Biochemist: The target is a dehydrogenase (DH) domain-containing protein from Gilvimarinus, possibly just one domain of it: MSLPMPTEINTHAYTPNQWVESHPASAFFAIQASYFPGVSAVLDVATKPGLNCSPSLLKSVLPSLVDCAAQLACPESLGECDISELEINHLRAWRGEPLHVIVSIEGAQHRCAVFSAQLSLAHDATEISSAQGTLSSRFSDDG

The starting binder is a nanobody, numbered sequentially along its chain: EVQLVESGGGLVQAGGSLRLSCVASGIDVEESYLAWYRQPPGNERDWVATIFKDNPRYADSVKGRFTVSRDNAKNTLYLQMNSLEPEDTATYYCWDLIRRIWGQGTLVTVSS

Predicted structure:
């Protein structure tokens, strides 16, 4: 699947970009992103007001935040990419407080990159979850 | 190795100003996600401001009074604190979000 990249330049570095707003995580979260492809991505995440979601539902969508950050961090040499492996470790209870989600590219090869992620409370930097995984080049024969 | 060293703390009267510095080594502040946190005496650490490139973000409690900036040539992050209040009394820490590295802290005391 090819997500549409923005066709117009956003002059605000921390304003939401059109790609992030199209990502499924944005159904639950207001997301502002900063990223260097091939290096890292950082998301500032808040639960959208007016959502009446249980804590267990919110926790179940945390992998979507990792996916959003990982795709932004994906090395340009891989082109379009997907997570092929993901392990998430939940370390502390989370009640929907604002988060920083940080993905770092730990190494890259011909068709894949290994990444790590941390999800921390924005307020005090307490880590609530950690993750690690692999990004793989997406091949599309249908163009 | 990566190190963050804060300085510039001290005693200041309410209404005064102070500029904190965080000198980094082993990283380029220009390409880093850096933040200021503070820990008031006897209380938990609390976020103050974050900067990436030239895009700062601030906690509501400090908006309009504090400014975060950097000097890439000196590889230094700054926190300019104006209109200081006794509630701003804390040890201030520089934090690298990616590498999860804290500095040693610098104490700011605001007297009434």
């Amino acid at each position: 699947m090819s997500l549409p990249m923005p066709t117009e330049i956003n002059t605000h570095a921390y304003t939401p970009n059109q790609w992030v707003e199209s990502h499924p995580a944005s159904a639950f979260f207001a997301i502002q992103a900063s990223y260097f492809p091939g290096v890292s991505a950082v998301l500032d995440v808040a639960t959208k007001p007016g959502l009446n979601c249980s804590p267990s539902l919110l926790k179940s969508v945390l992998p979507s935040l990792v996916d959003c950050a990982a795709q932004l961090a994906c090395p340009e040499s891989l082109g379009e990419c997907d997570i092929s492996e993901l392990e998430i470790n939940h370390l502390r209870a989370w009640r929907g407080e604002p988060l920083h989600v940080i993905v770092s590219i730990e190494g890259a090869q011909h068709r894949c990159a290994v990444f790590s992620a941390q999800l921390s409370l924005a307020h005090d930097a307490t880590e609530i979850s950690s993750a690690q995984g692999t990004l793989s080049s997406r091949f599309s024969d249908d163009g | 190795e990566v190190q963050l060293v804060e300085s510039g703390g001290g005693l200041v009267q309410a209404g005064g100003s102070l500029r904190l510095s965080c000198v980094a080594s082993g990283i380029d502040v220009e390409e880093s996600y850096l933040a200021w946190y503070r820990q008031p005496p006897g209380n938990e650490r609390d976020w103050v401001a974050t900067i990436f490139k030239d895009n700062p973000r601030y906690a509501d409690s400090v908006k309009g009074r504090f400014t975060v900036s950097r000097d890439n040539a000196k590889n230094t992050l700054y926190l300019q604190m104006n209109s200081l209040e006794p509630e701003d009394t804390a040890t201030y820490y520089c934090w690298d979000l990616i590498r999860r590295i804290w500095g040693q802290g610098t104490l700011v005391t605001v007297s009434s």

Where does it sit?

Structural biologist: Against target strands carrying Gln32 to Phe36, Ser40 to Val45, His100, Ile102 and Gln118, and a loop around Ala122 to Ala125. All structures and binding effects here are computed, and none is measured.

Biochemist: What does Ile51Thr do in CDR2?

Structural biologist: Ile51 has no steady contact with the target. Predicted affinity rises, making this candidate the current lead. Threonine makes no lasting contact either, so the interface offers no explanation.

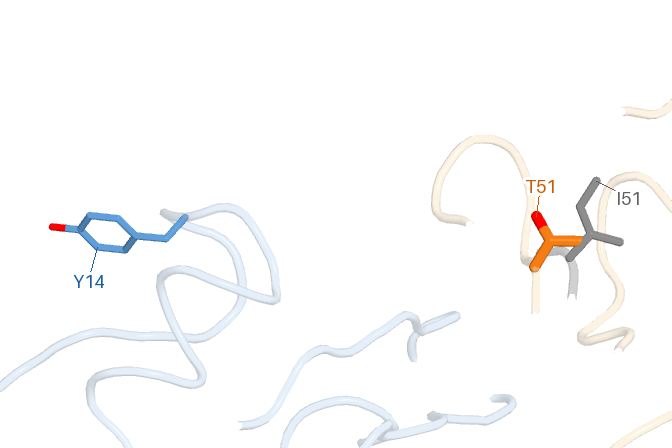
Ile51Thr near target Tyr14, with the old side chain gray, the new one orange and target residues blue. Only one of the repeated predictions is pictured each time, with dashes for its possible hydrogen bonds; the discussion ignores those that don't recur across predictions.

Biochemist: And Tyr33Trp + Phe52Leu + Arg57Glu + Leu97Ile?

Structural biologist: Tyr33, in CDR1, hydrogen-bonds to target Ser40 and rests on Ser34 and Val42. Phe52 also touches target Ser34. Arg57 forms a salt bridge with target Asp44 and bonds to Gln32, while Leu97, in CDR3, lies against target His100 and Ile102. The candidate comes out far behind in the prediction, with no reliable placement. Glutamate facing an aspartate could be repulsive, but any of the substitutions may contribute.

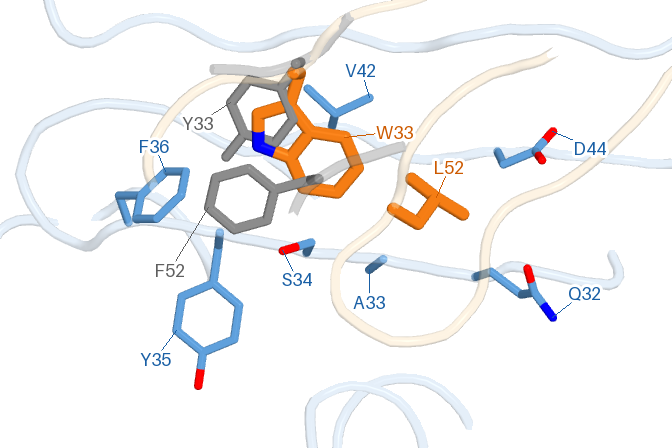
Tyr33Trp + Phe52Leu, with target Ser34, Val42 and Asp44.

Biochemist: What about Glu31Lys + Thr51Ile + Phe52Leu + Lys53Gly?

Structural biologist: Glu31 grazes target Phe36, Lys53 rests on that ring, Phe52 meets target Ser34, and Thr51 has no steady partner. Predicted affinity is higher, so this becomes the current lead, with isoleucine back at 51. Lys31 now lies against Phe36, Leu52 reaches target Val42 and Asp44, and the Gly53 backbone bonds to Ser34, although Arg57 loses its bond to target Gln32. CDR2 may fit the strands more closely, but no single substitution can take the credit.

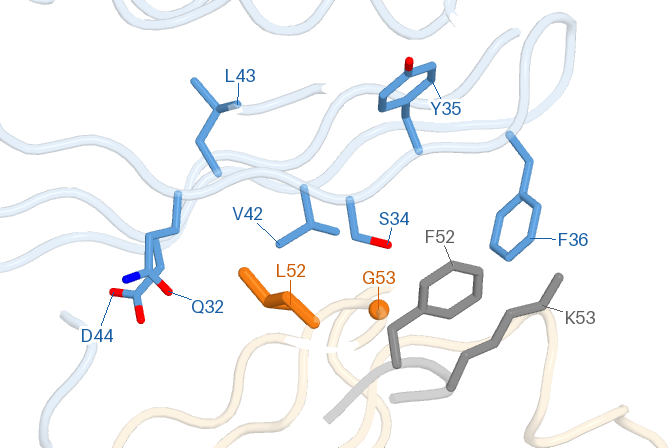
Phe52Leu + Lys53Gly, with target Ser34, Phe36, Val42 and Asp44.

Biochemist: How does Arg100Ser fare in CDR3?

Structural biologist: Arg100 hydrogen-bonds to target Gln118, Ser120 and the backbone of Ala125. The substitution is expected to hurt, and the lead stays. Serine only brushes Gln118, and the bond from Gly53 to target Ser34 also goes. Serine is probably too short to replace arginine's far-reaching hydrogen-bond donors.

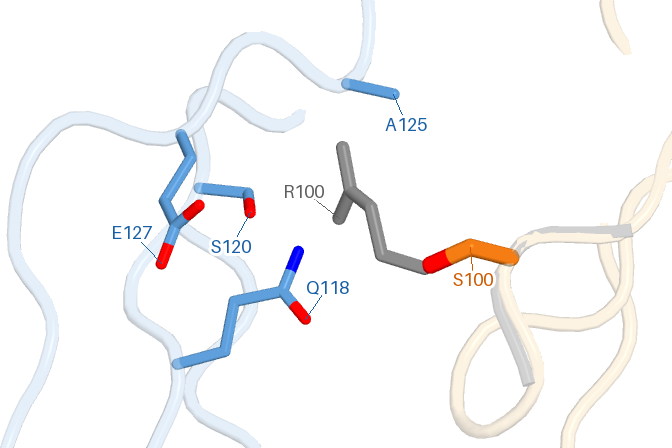
Arg100Ser, with target Gln118, Ser120 and Ala125.

Biochemist: Take Ser32Arg + Tyr33Lys + Leu97Val + Arg100Thr.

Structural biologist: Ser32 skims target Phe36. Tyr33 spreads over target Ser34, Phe36 and Ser40 to Val42, bonding to both serines. Leu97 touches target His100, and Arg100 makes the bonds just described. This candidate is far less likely to bind, by the model, and is dropped. Its position on the target is uncertain. Losing the tyrosine's broad ring along with the arginine's reach plausibly removes too much support.

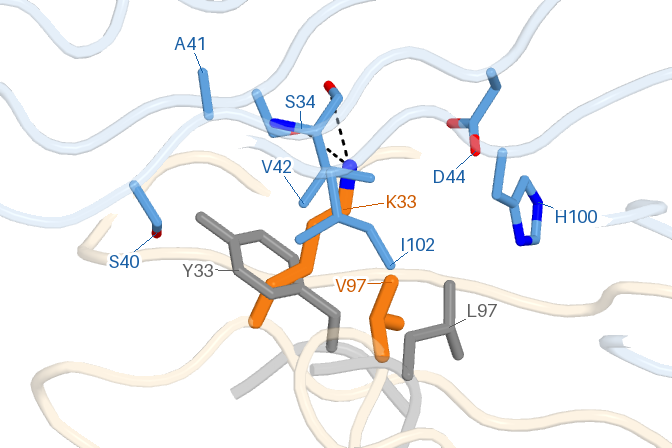
Tyr33Lys + Leu97Val, with target Ser34, Ser40, Val42 and His100.

Biochemist: And Leu97Ala + Ile98Asn?

Structural biologist: Leu97 sits against target His100, and Ile98 against target Ile102. Predicted affinity falls sharply, leaving the lead in place. No trustworthy complex emerges. Shrinking one hydrophobic side chain and making its neighbour polar presumably leaves that patch poorly covered.

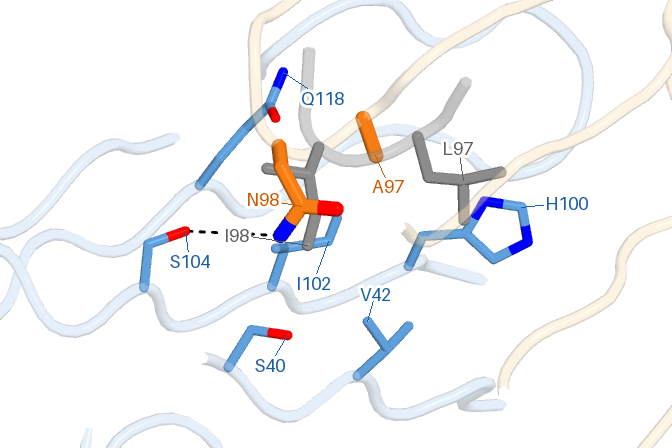
Leu97Ala + Ile98Asn, with target Val42, His100 and Ile102.

Biochemist: What happens with Gly53Arg?

Structural biologist: Gly53 bonds through its backbone to target Ser34. Predicted affinity is much lower, so glycine stays. Arginine bonds to the backbone of target Tyr35 and lies on Phe36, but binder Lys31 loses Phe36 and Leu52 loses target Asp44. The start had lysine here, so a long side chain can fit. With these new neighbours, though, arginine seems to displace useful contacts.

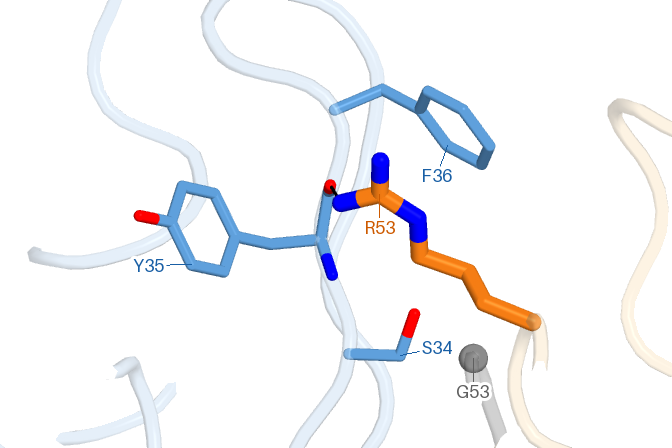
Gly53Arg, with target Ser34, Tyr35 and Phe36.

Biochemist: How about Lys31Tyr + Tyr33His + Leu52Phe + Asn55Asp?

Structural biologist: Lys31 touches target Phe36, Tyr33 spans the strands around target Ser34 and Ser40, Leu52 meets target Val42 and Asp44, and Asn55 grazes target Gln32. The candidate falls behind in the prediction and is not kept. Tyr31 retains Phe36, but His33 keeps only a bond to Ser40 and contact with Val42. Phe52 returns to Ser34, and Asp55 finds no steady partner. Reduced coverage of the strands is a likely cause, though the substitutions cannot be separated.

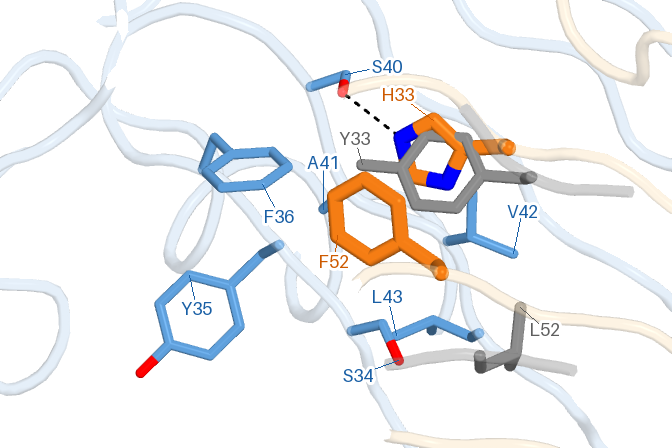
Tyr33His + Leu52Phe, with target Ser34, Ser40 and Val42.

Biochemist: What does Pro56Thr do?

Structural biologist: Pro56, in CDR2, makes no sustained target contact. The substitution is expected to help, and the candidate becomes the current lead. Threonine hardly reaches target Gln32, but binder Asn55 now settles against that residue and Thr50 against target His100. Meanwhile Arg57 stops touching Gln32, and Gly53 loses its bond to target Ser34. Removing proline's constraint on the backbone may let the loop reseat itself.

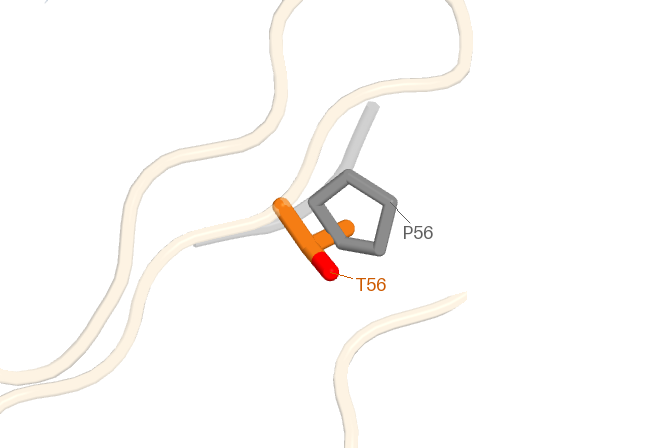
Pro56Thr, with no target residue close enough to be drawn.

Biochemist: And Gly53Leu + Asn55Val?

Structural biologist: Gly53 now only skims target Ser34, while Asn55 rests on target Gln32. The pair is expected to hurt considerably, so neither is carried forward. Leu53 touches Ser34 and target Phe36, and Val55 keeps Gln32. Binder Tyr37 gains target His123, and Leu52 gains a backbone bond to Ser34 but loses target Asp44, as it does with Gly53Arg. Bulk at 53 may shift the loop, though valine could also be responsible.

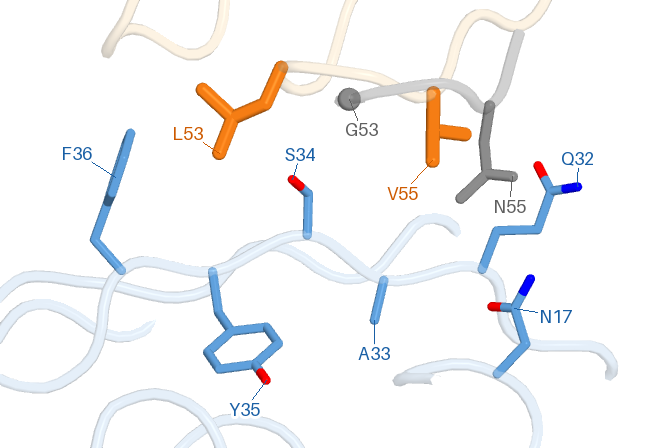
Gly53Leu + Asn55Val, with target Gln32, Ser34 and Phe36.

Biochemist: Consider Tyr33Trp + Leu52Phe + Gly53Gln + Asn55Asp.

Structural biologist: Tyr33 bonds to target Ser40 and covers Ser34 to Phe36 and Val42. Leu52 meets target Val42 and Asp44, Gly53 grazes target Ser34, and Asn55 touches target Gln32. By the model, binding is much less likely, and the lead holds. The prediction settles on no dependable arrangement. Enlarging three nearby side chains could crowd the strands, and tryptophan also lacks tyrosine's hydroxyl.

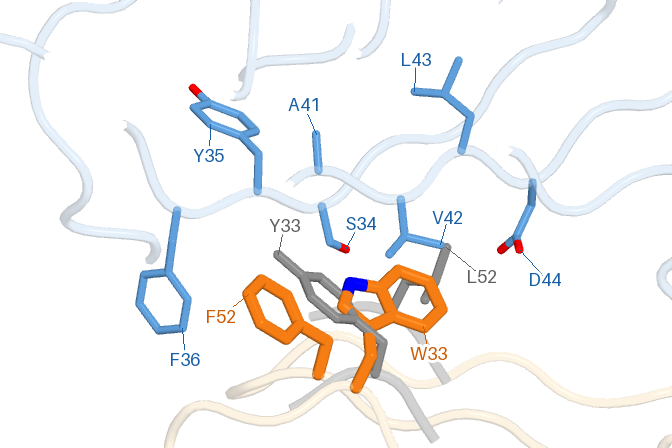
Tyr33Trp + Leu52Phe, with target Ser34, Phe36, Val42 and Asp44.

Biochemist: What about Asn55Lys alone?

Structural biologist: Asn55 lies against target Gln32. Predicted affinity drops steeply, and asparagine stays. Yet lysine keeps Gln32 and bonds to target Asn17 and the Ala33 backbone, while binder Tyr37 gains target Ala122 and Thr50 gains target Asp44. Those contacts do not explain the loss, a reminder that added hydrogen bonds need not improve a design.

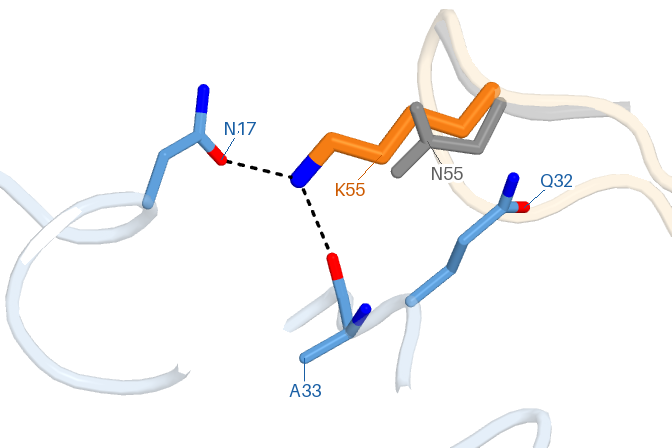
Asn55Lys, with target Asn17, Gln32 and Ala33.

Biochemist: And Val29Ile + Ile98Leu?

Structural biologist: Val29, in CDR1, has no steady target contact, and Ile98 lies on target Val42 and Ile102. This candidate comes out ahead in the prediction and becomes the current lead. Ile29 likewise has no partner, Leu98 moves to target Ser40, and binder Thr50 loses target His100. Both substitutions preserve hydrophobic character, but the contacts reveal neither why the pair gains nor which member matters.

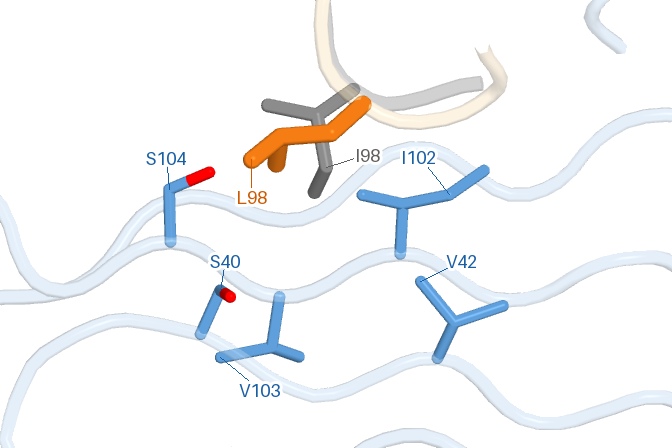
Ile98Leu, with target Ser40, Val42 and Ile102.

Biochemist: How does Tyr33Gly + Thr56Glu + Trp95Phe + Leu98Asp fare?

Structural biologist: Tyr33 bonds to target Ser40 amid Ser34, Phe36 and Val42, and Thr56 brushes target Gln32. In CDR3, Trp95 covers target Ala125 and Leu98 touches Ser40. Predicted affinity is far lower, so the lead is unchanged. Gly33 and Glu56 have no steady contacts, Phe95 retains Ala125, and Asp98 only skims target Ser40, Val42 and Ile102. Deleting the tyrosine ring and putting a charge beside hydrophobic residues are both plausible costs.

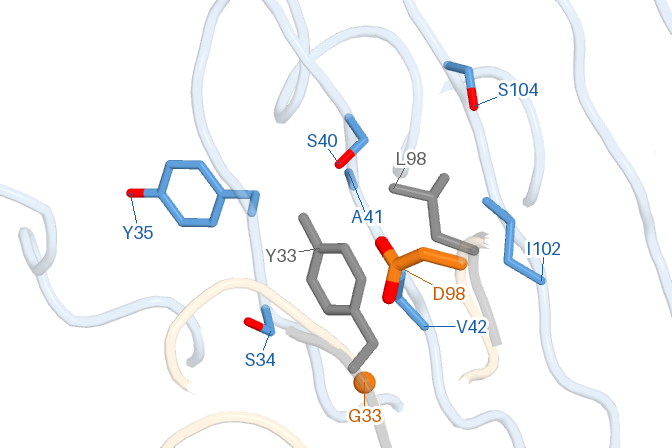
Tyr33Gly + Leu98Asp, with target Ser34, Ser40, Val42 and Ile102.

Biochemist: What of Trp95Leu + Leu97Ser?

Structural biologist: Trp95 rests on target Ala125, and Leu97 on target His100. The prediction puts this candidate far behind, and it is set aside. The nanobody has no convincing placement. Both side chains shrink, probably removing nonpolar surface that seats CDR3.

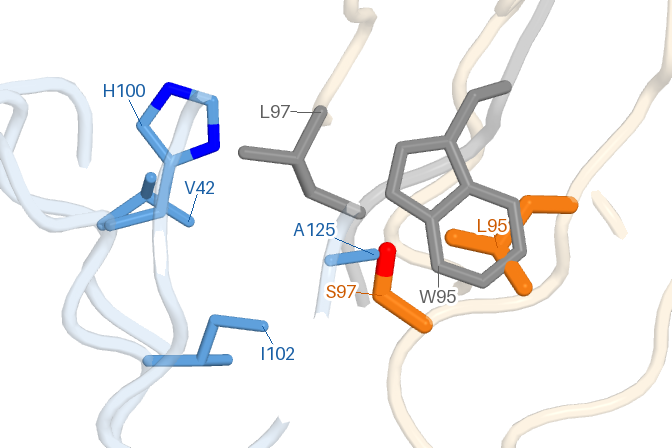
Trp95Leu + Leu97Ser, with target His100 and Ala125.

Biochemist: And Asp54Gly + Asn55His + Leu98Phe + Arg100Met?

Structural biologist: Asp54 grazes target Tyr14, Asn55 touches target Gln32, Leu98 meets target Ser40, and Arg100 bonds to target Gln118. Predicted affinity falls a long way, so the lead stands. Gly54 has no steady partner, His55 keeps Gln32 and bonds to target Asp44, Phe98 adds target Ser104, and binder Thr50 regains target His100. Met100 touches Gln118 without the hydrogen bond. That loss may matter, as with serine, but the contacts alone do not account for so large a fall.

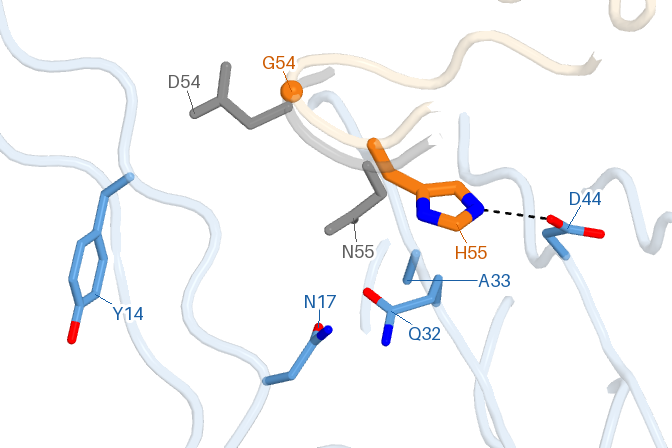
Asp54Gly + Asn55His, with target Tyr14, Gln32 and Asp44.

Biochemist: Which design is best overall?

Structural biologist: The one carrying Val29Ile + Glu31Lys + Phe52Leu + Lys53Gly + Pro56Thr + Ile98Leu. It comes out far ahead of the start in the prediction, with a confidently modelled interface: EVQLVESGGGLVQAGGSLRLSCVASGIDIEKSYLAWYRQPPGNERDWVATILGDNTRYADSVKGRFTVSRDNAKNTLYLQMNSLEPEDTATYYCWDLLRRIWGQGTLVTVSS

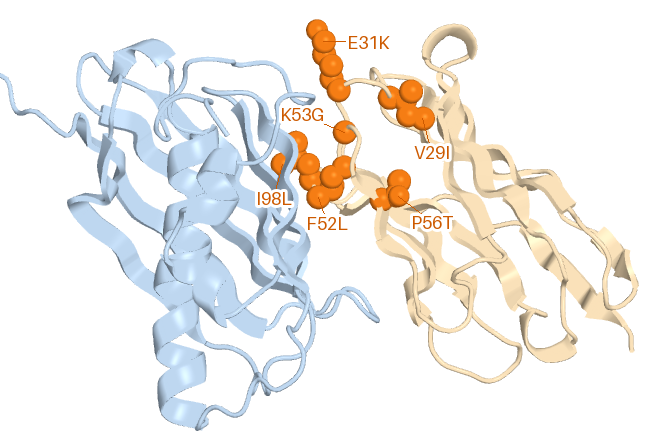
The whole final complex, with the target pale blue, the binder pale orange and side chains that differ from the start as orange spheres.

Biochemist: So what does this target want from a binder?

Structural biologist: The predictions favor tyrosine at binder position 33, covering target Ser34, Phe36 and Val42 and bonding to Ser40, with Lys31 against Phe36. In CDR2 they favor Leu52 over target Val42 and Asp44, glycine at 53, asparagine at 55 against target Gln32, and threonine over proline at 56. Arg57 supplies a positive charge opposite Asp44.

In CDR3, they favor hydrophobic Trp95, Leu97 and Leu98 against target Ala125, His100 and Ser40 respectively, and arginine at 100 to reach target Gln118. Framework Tyr37, Trp47 and Trp102 hold the target loop from Ala122 to Ala125, though they are never varied.

The clearest things to avoid, each shown by a single substitution, are arginine at 53, lysine at 55 and serine at 100. Candidates that replace Tyr33, reverse the charge at 57, or put small or polar residues at 97 or 98 also fall behind in the predictions, but always with several substitutions together, so those lessons are less certain.